# Mutating a nanobody against an AsnC family regulator

The target is an AsnC family transcriptional regulator from Alphaproteobacteria.

Target sequence: MDPTNRRLLELLSENSRQSATALGKTLGLSRTAVQDRIAKLEYSGVIAGYTAVLNVQEEDIEALISVEILGRPCLPVLKSLKGLQGVIKVLSLAGAVDAVVWVKVPSTKALTQLVDKIAEDQRIGAVQSQVILNDL

Starting nanobody, numbered sequentially rather than by an antibody scheme: QVQLVESGGGLVQAGGSLRLSCTASGRTSNIYKMAWFRQAPGKEREFLATVSWSSGDTYYMDSVKGRFTISRDKGKNTVYLQMDSLKPEDTAVYYCTARSKTHNYYSYWGQGTQVTVSS

Modelled complex:
């Protein structure tokens, strides 16, 4: 990846709503040159998409749910976990714990319901949840 | 506290059948599923089959599907493993496990029963 595209990606990661003109001033490029570079990066899949970062209230509860998966392969079970409401991310792990599921739910009741739903899956063995107290 | 006692192991000729039983005692009211594992000498413990306590729904590993059948009797707090078409490769210590849920999730294991399949 050339250095100019690397720098462009850094700037977009910081603020993707900058105009192509503003990005060009920083990079020493014309507006059209920046637009062309962004289009190529999007087409190639280097830029996979854009999202909004929200400043939401801390009423939601976040937790990590450790999961043992019975048998192999793990991937179908991991995909089913990823599809559950409240699941932000599923991390496949080496070792005794096969996956950690990061969840964000509106209440302790909702957390309990989600953990119980995970534990009911016949392909899942041991389940342990830990509420996240702080994100530093 | 849940205690699990396996029984029904023994020596059997290849092609034969055995029925294992595992009876749960103690604080059993919160058991929600039970399972069978086995461990052959020098090998890691292997999951075989599980049964949901309330629904009776089952799940099997491919290596035993069609040969082994897990079932439960809620009135006796007992899970069974019917093992048919036994092979020398099925020789192992067979373990029963139970999962319970109160405020937390707990797992309990029996001490195991030996199954030996001779040719």
């Amino acid at each position: 990846m050339d250095p100019t595209n690397r720098r462009l990606l850094e700037l977009l990661s910081e603020n993707s709503r900058q105009s192509a003109t503003a990005l060009g001033k920083t990079l020493g490029l014309s507006r059209t040159a920046v637009q062309d570079r962004i289009a190529k990066l999007e087409y190639s899949g280097v830029i996979a998409g854009y999202t909004a970062v929200l400043n939401v209230q801390e009423e939601d509860i976040e937790a990590l749910i450790s999961v043992e998966i019975l048998g192999r392969p793990c991937l179908p079970v991991l995909k089913s976990l990823k599809g559950l409401q409240g699941v932000i991310k599923v991390l496949s792990l080496a070792g005794a714990v096969d996956a950690v599921v990061w969840v964000k739910v509106p209440s302790t009741k909702a957390l309990t319901q989600l953990v119980d739903k995970i534990a009911e899956d016949q392909r899942i063995g041991a389940v342990q949840s830990q509420v996240i107290l702080n994100d530093l | 506290q849940v205690q699990l006692v396996e029984s029904g192991g023994g020596l059997v000729q290849a092609g034969g059948s055995l029925r294992l039983s595992c009876t749960a005692s103690g604080r059993t009211s919160n058991i929600y599923k039970m399972a069978w594992f086995r461990q052959a000498p020098g090998k890691e413990r292997e999951f075989l089959a599980t049964v949901s306590w309330s629904s009776g729904d089952t799940y099997y590993m491919d290596s035993v599907k069609g040969r082994f059948t897990i079932s439960r009797d809620k009135g006796k707090n007992t899970v069974y493993l019917q093992m048919d078409s036994l092979k020398p490769e099925d020789t192992a210590v067979y373990y029963c496990t139970a999962r319970s849920k109160t405020h937390n999730y707990y797992s309990y294991w029996g001490q195991g029963t030996q199954v030996t399949v001779s040719s």

Every structure and outcome here reflects a computer prediction of the interface, not a laboratory measurement.

## 1. What does Thr50→Ile/Tyr59→Lys do to the nanobody?

Both original residues lie in CDR2 and rest against the target's Gln122, with Tyr59 also reaching its Arg123. Predicted affinity falls far below that of the starting design, and the variant cannot be placed reliably. Losing a small polar group or an aromatic surface beside Gln122 could be responsible.

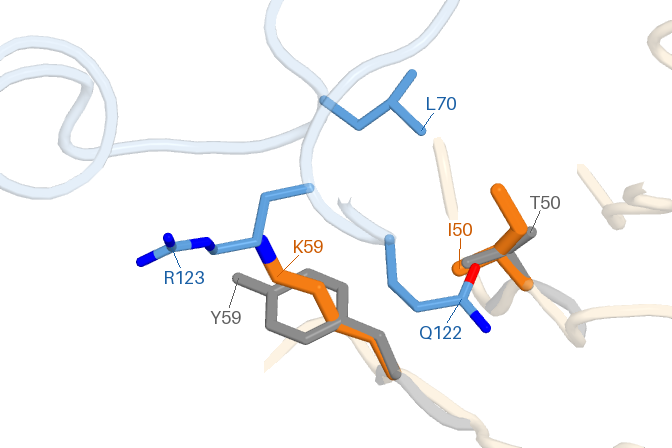
Tyr59→Lys and Thr50→Ile are overlaid on the earlier pose, with old side chains gray, new ones orange, and target Leu70, Gln122 and Arg123 blue. Here and below, any dashes link polar atoms that lie close in one sampled model; some don't hold up in repeat predictions, and the text doesn't count them.

## 2. How does Thr50→Ser/Arg99→Phe fare?

Thr50 touches target Gln122, while Arg99 in CDR3 forms a salt bridge with target Glu68 and lies against Gly125 and Ala126. The pair is expected to enhance affinity, making this the best design so far. Ser50 hydrogen-bonds to Gln122, including its backbone, and Phe99 meets target Leu70 and Gly125. Either the new bonds or the nonpolar packing may outweigh the lost salt bridge.

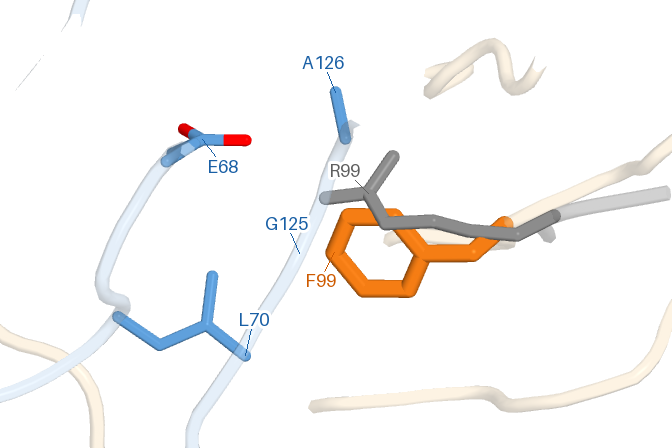
Arg99→Phe is shown with target Glu68, Leu70, Gly125 and Ala126.

## 3. What follows from Tyr59→Phe/Phe99→Asp/Lys101→Arg?

Tyr59 covers target Gln122 and Arg123, Phe99 touches target Leu70 and Gly125, and Lys101 in CDR3 pairs with target Asp116. The result is a large predicted loss, with no dependable pose. Asp99 is a plausible cause, since it brings negative charge to a nonpolar patch near target Glu68.

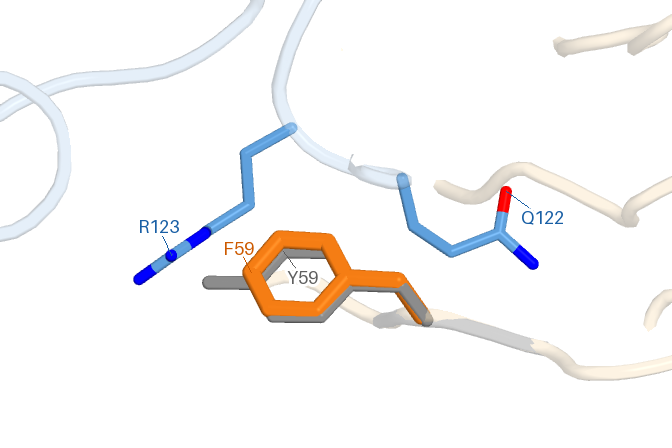
Tyr59→Phe is overlaid on the earlier pose beside target Gln122 and Arg123.

## 4. Does Ser52→Arg/Phe99→Tyr/His103→Tyr matter?

Ser52 in CDR2 grazes target Gln122, Phe99 meets target Leu70 and Gly125, and His103 in CDR3 has no steady partner. Predicted affinity is essentially unchanged, so variant 2 stays.

Arg52 hydrogen-bonds to target Gln122 and the backbone of Ala119 and Glu120. Tyr99 rests on target Gly125 and Ala126, and Tyr103 remains free. The nanobody's Lys33 loses backbone bonds to target Ala119 and Asp121, so gains and losses may cancel.

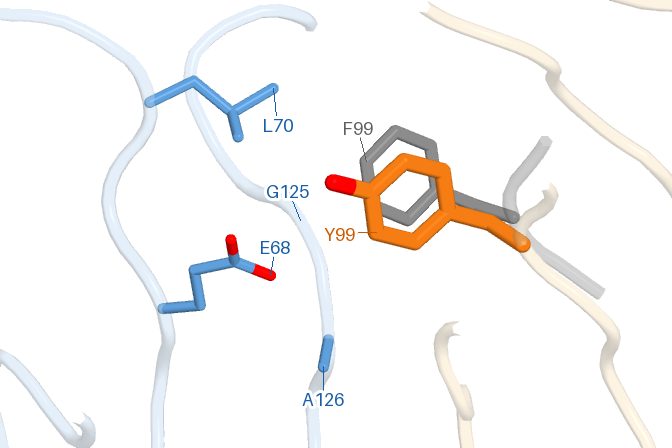
Phe99→Tyr appears with target Glu68, Leu70, Gly125 and Ala126.

## 5. What happens with Ser50→His/Tyr105→Arg?

Ser50 hydrogen-bonds to target Gln122. Tyr105 in CDR3 lies against target Val115, Ala119 and Val127 and bonds to Asp116. The variant scores far below the best design so far, and its placement is uncertain. Histidine may crowd Gln122, although the two effects cannot be separated.

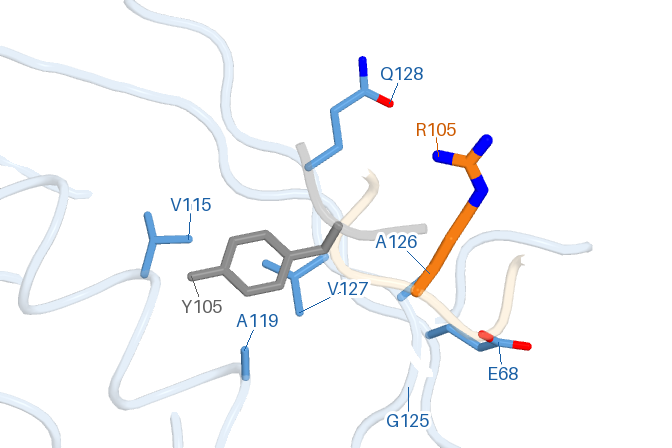
Tyr105→Arg is overlaid on the earlier pose near target Glu68, Val115, Ala119 and Val127.

## 6. What is the effect of Lys33→Leu/Ser50→His/Asn104→Met?

Lys33 in CDR1 hydrogen-bonds to the backbone of target Ala119, Asp121 and Ile124. Ser50 bonds to target Gln122, and Asn104 in CDR3 brushes target Gln128 and Ser129. Predicted affinity falls steeply, and no trustworthy pose emerges. Leucine's side chain cannot donate hydrogen bonds to backbone carbonyls as lysine's does, and His50 may again be too bulky.

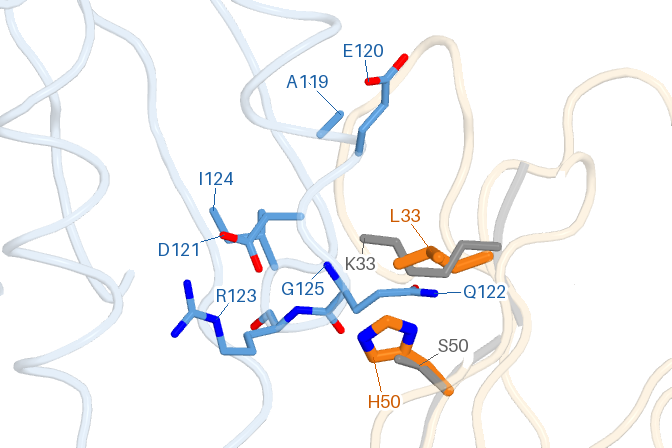
Lys33→Leu and Ser50→His are overlaid on the earlier pose along target Ala119 through Gly125.

## 7. Where does Thr58→Lys/Tyr59→Phe/Phe99→Ile lead?

Thr58 in CDR2 only skims target Gln122, Tyr59 covers that residue and Arg123, and Phe99 touches target Leu70 and Gly125. Predicted affinity rises sharply, and all three mutations are carried forward.

Lys58 and Phe59 keep their predecessors' contacts, while Ile99 touches only Gly125. Elsewhere, Ser52 gains a hydrogen bond to target Gln122, Asn104 gains one to the backbone of target Ser129, and Tyr105 settles against target Asp116. Smaller side chains at 59 and 99 may let the loops seat more closely.

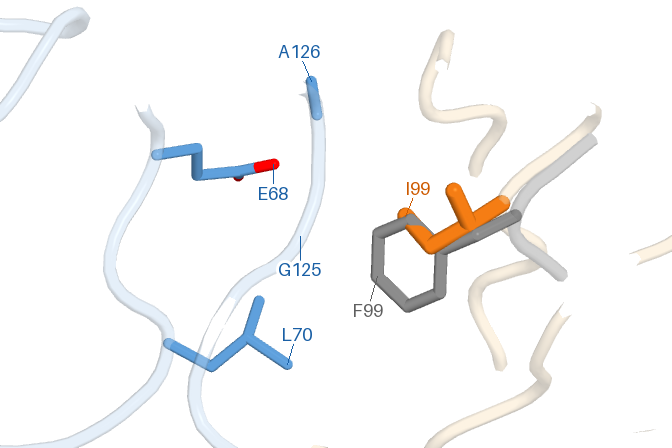
Phe99→Ile is shown with target Glu68, Leu70, Gly125 and Ala126.

## 8. What about Phe59→Tyr/Ile99→Phe?

Phe59 lies on target Gln122 and Arg123, and Ile99 on target Gly125. Reverting both is expected to reduce affinity greatly, so variant 7 stays. Tyr59 keeps the same partners and Phe99 regains target Leu70, but the recent hydrogen bonds from Ser52 and Asn104 disappear. Because Lys58 remains, the previous gain probably depends on position 59, position 99 or both.

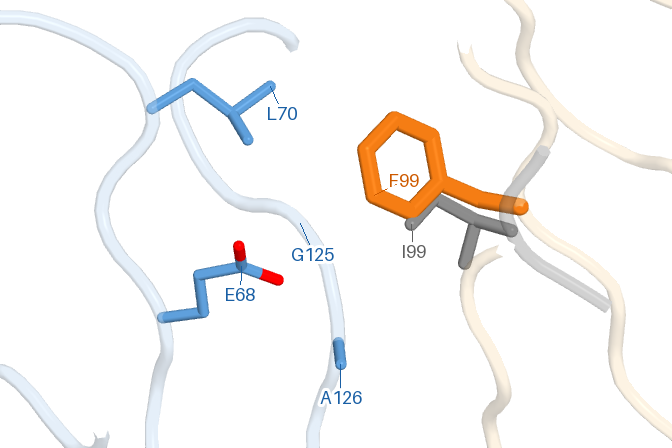
Ile99→Phe appears beside target Glu68, Leu70, Gly125 and Ala126.

## 9. How does Ser50→Tyr/Ser52→Lys compare?

Both serines hydrogen-bond to target Gln122. Predicted affinity is much lower with the replacements. Tyr50 reaches target Leu70 and still bonds to the Gln122 backbone, while Lys52 hardly meets target Glu120. Lys33 loses two backbone bonds, suggesting that the added bulk displaces CDR1. Variant 4 loses the same bonds without penalty, however, so that explanation is incomplete.

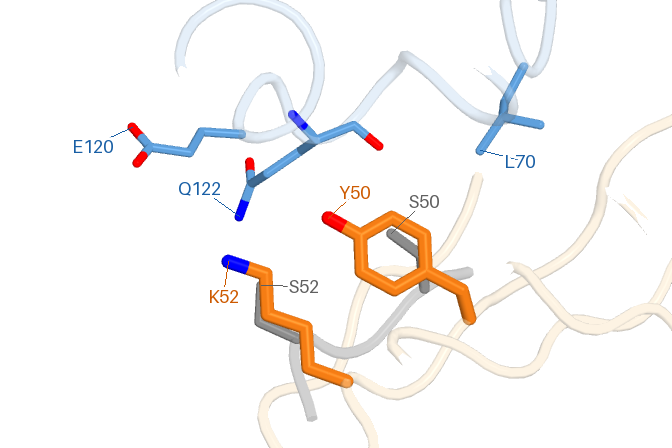
Ser50→Tyr and Ser52→Lys are shown with target Leu70, Glu120 and Gln122.

## 10. What comes of Tyr32→Lys/Ser52→Pro/Ile99→Phe/Tyr105→Arg?

Tyr32 in CDR1 touches target Ala119, Ser52 bonds to target Gln122, and Ile99 meets target Gly125. Tyr105 spans the target's helix at Val115, Asp116 and Ala119 and its strand at Ala126 and Val127. The combination brings a predicted gain and becomes the best design so far.

The nanobody shifts. Lys32 lies against target Ala119 and Glu120, Pro52 against Gln122, and Phe99 against Ala119 and Gly125. Arg105 forms a salt bridge with target Glu68, while Lys101 loses its bridge to Asp116. Asn104 now pairs backbone to backbone with Val127, and Tyr106 in CDR3 reaches target Leu70. This rearrangement may explain why Phe99 and Arg105 fit here despite appearing in earlier predicted losses.

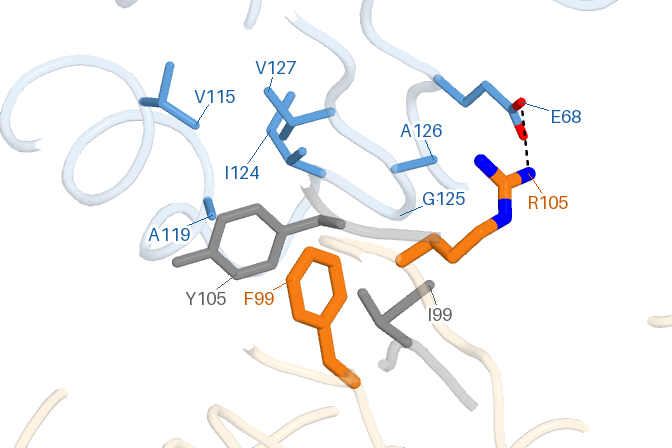
Tyr105→Arg and Ile99→Phe appear with target Glu68, Ala119, Gly125, Ala126 and Val127.

## 11. What does Lys33→Asn/Ser50→Gly/Val51→Ala/Tyr106→Ile change?

Lys33 holds three target backbone groups, Ser50 bonds to target Gln122, and neighboring Val51 just brushes it. Tyr106 rests on target Leu70 and Gly125, sharing a backbone bond with the latter. This variant scores far below variant 10 and has no reliable pose. Asparagine is probably too short to replace lysine, and the other mutations remove a hydroxyl and packing surface.

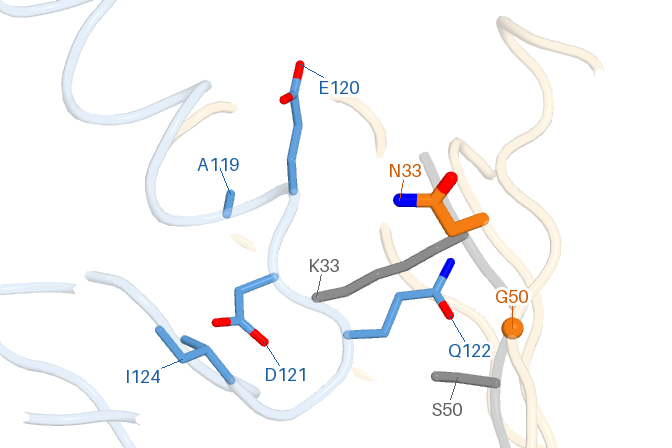
Lys33→Asn and Ser50→Gly are shown with target Ala119, Asp121, Gln122 and Ile124.

## 12. How does the design respond to Lys33→Gly/Asn104→Leu?

Lys33 bonds to the backbone of target Ala119, Asp121 and Ile124, and Asn104 to that of target Val127. The predicted loss is large, leaving the new contacts unresolved. Leucine could in principle keep a backbone-to-backbone bond, so removing the lysine side chain seems the likelier cause.

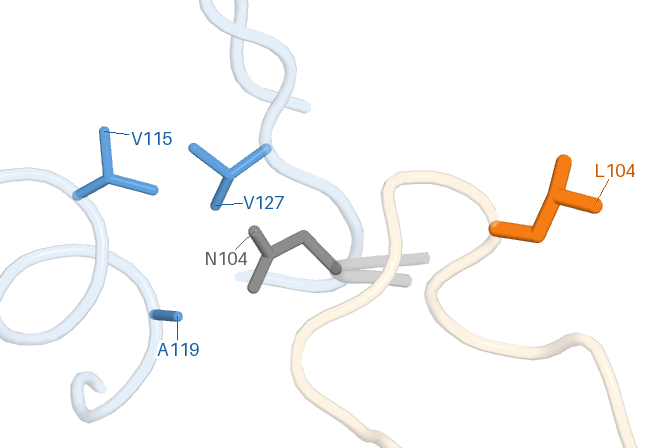
Asn104→Leu is overlaid on the earlier pose near target Val115, Ala119 and Val127.

## 13. What does Asn104→Tyr/Arg105→Leu/Tyr106→Arg do to CDR3?

Asn104 pairs with target Val127, Arg105 with target Glu68, and Tyr106 with target Leu70 and Gly125. Predicted affinity falls a long way. In a shifted pose, Tyr104 touches target Gln128, Leu105 takes over the Val127 backbone bond, and Arg106 finds no steady partner. Lys101 regains target Asp116, but this apparently cannot offset the lost Glu68 bridge and aromatic packing.

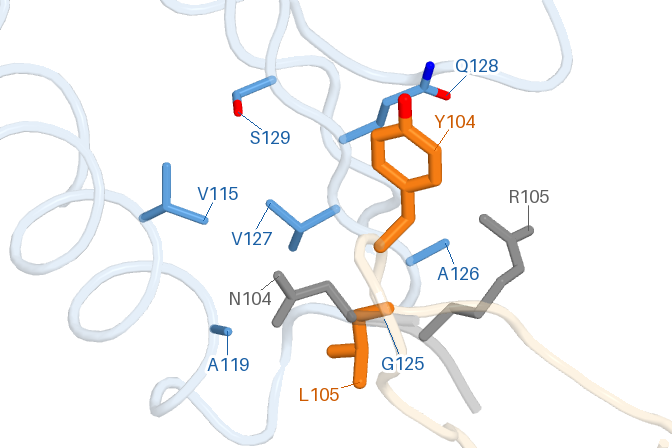
Arg105→Leu and Asn104→Tyr appear along target Gly125 through Ser129.

## 14. What results from Lys33→Arg/Phe59→Tyr/Tyr106→Arg?

Lys33 grips the target backbone, Phe59 covers target Gln122 and Arg123, and Tyr106 meets target Leu70 and Gly125. These mutations are expected to reduce affinity severely, and the pose is doubtful. Arg33 keeps the charge, but its broad, flat tip may not fit where lysine's compact amine does. The other two mutations could also contribute.

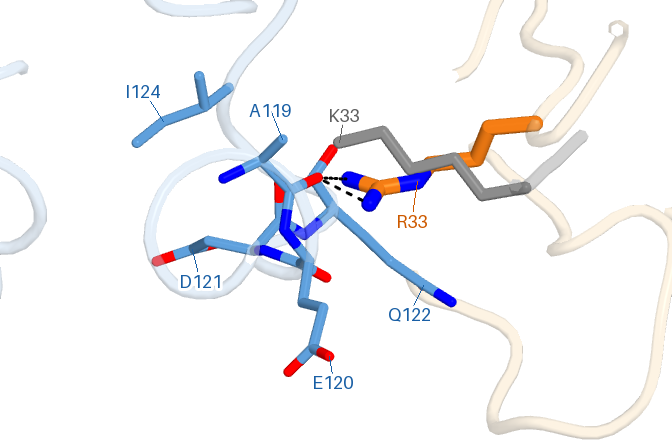
Lys33→Arg is shown with target Ala119, Asp121 and Ile124.

## 15. How does Lys33→Arg/Phe59→Gln turn out?

Lys33 bonds to target Ala119, Asp121 and Ile124, and Phe59 lies over target Gln122 and Arg123. Predicted affinity is again far lower, with no credible placement. Tyr106 is intact this time, which adds to the suspicion of Arg33, though losing the ring at 59 may also matter.

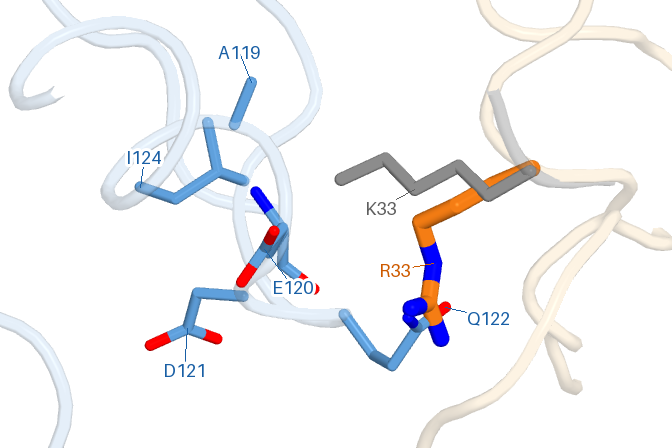
Lys33→Arg is overlaid on the earlier pose beside target Ala119, Asp121 and Ile124.

## 16. What happens with Ser50→Thr/Phe59→Tyr/Phe99→Tyr?

Ser50 bonds to target Gln122, Phe59 covers that residue and Arg123, and Phe99 touches target Ala119 and Gly125. The variant scores below the best design so far. All three replacements keep the same partners, so the contacts do not explain the cost of one added methyl and two hydroxyls.

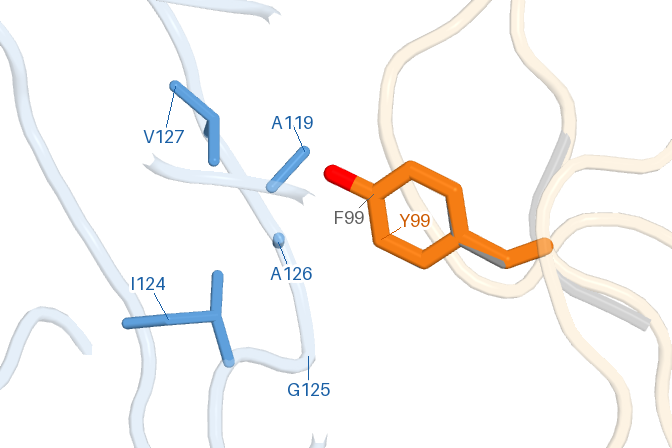
Phe99→Tyr appears with target Ala119, Ile124, Gly125, Ala126 and Val127.

## What does this target want from a binder?

The best design overall is variant 10, with predicted affinity far above that of the start and a confidently modeled interface. It carries Tyr32→Lys/Thr50→Ser/Ser52→Pro/Thr58→Lys/Tyr59→Phe/Arg99→Phe/Tyr105→Arg.

Final sequence: QVQLVESGGGLVQAGGSLRLSCTASGRTSNIKKMAWFRQAPGKEREFLASVPWSSGDKFYMDSVKGRFTISRDKGKNTVYLQMDSLKPEDTAVYYCTAFSKTHNRYSYWGQGTQVTVSS

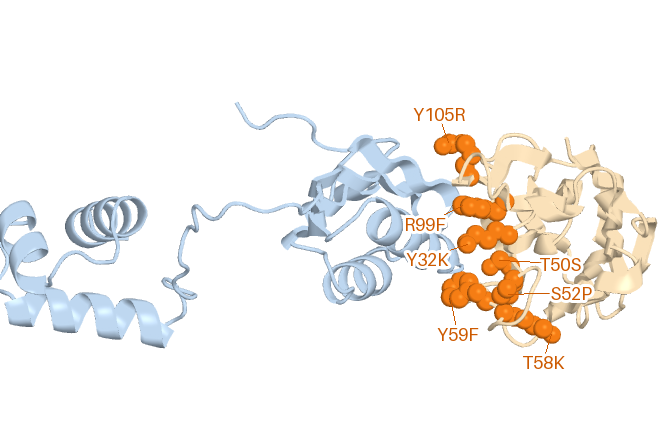
The whole final complex shows the target in pale blue and the nanobody in pale orange, with side chains that differ from the start as orange spheres.

The predictions favor lysine at nanobody position 33, donating hydrogen bonds to the backbone of target Ala119, Asp121 and Ile124. Around target Gln122 and Arg123, they favor a small polar serine at 50, a compact residue such as proline or serine at 52, and an aromatic ring at 59, preferably phenylalanine.

In CDR3, they favor a nonpolar residue at 99 over target Gly125, with isoleucine or phenylalanine suiting different poses. In the final pose, Asn104 and Tyr106 make backbone bonds along the target's strand, and Arg105 pairs with target Glu68. Tyr106 also joins the nanobody's framework residues Phe37 and Phe47 around target Leu70.

The predictions disfavor replacing Lys33, even with arginine, adding bulk at 50, removing the ring at 59 or 106, and placing aspartate at 99. Every variant changes several residues at once, so these preferences are inferred from combinations.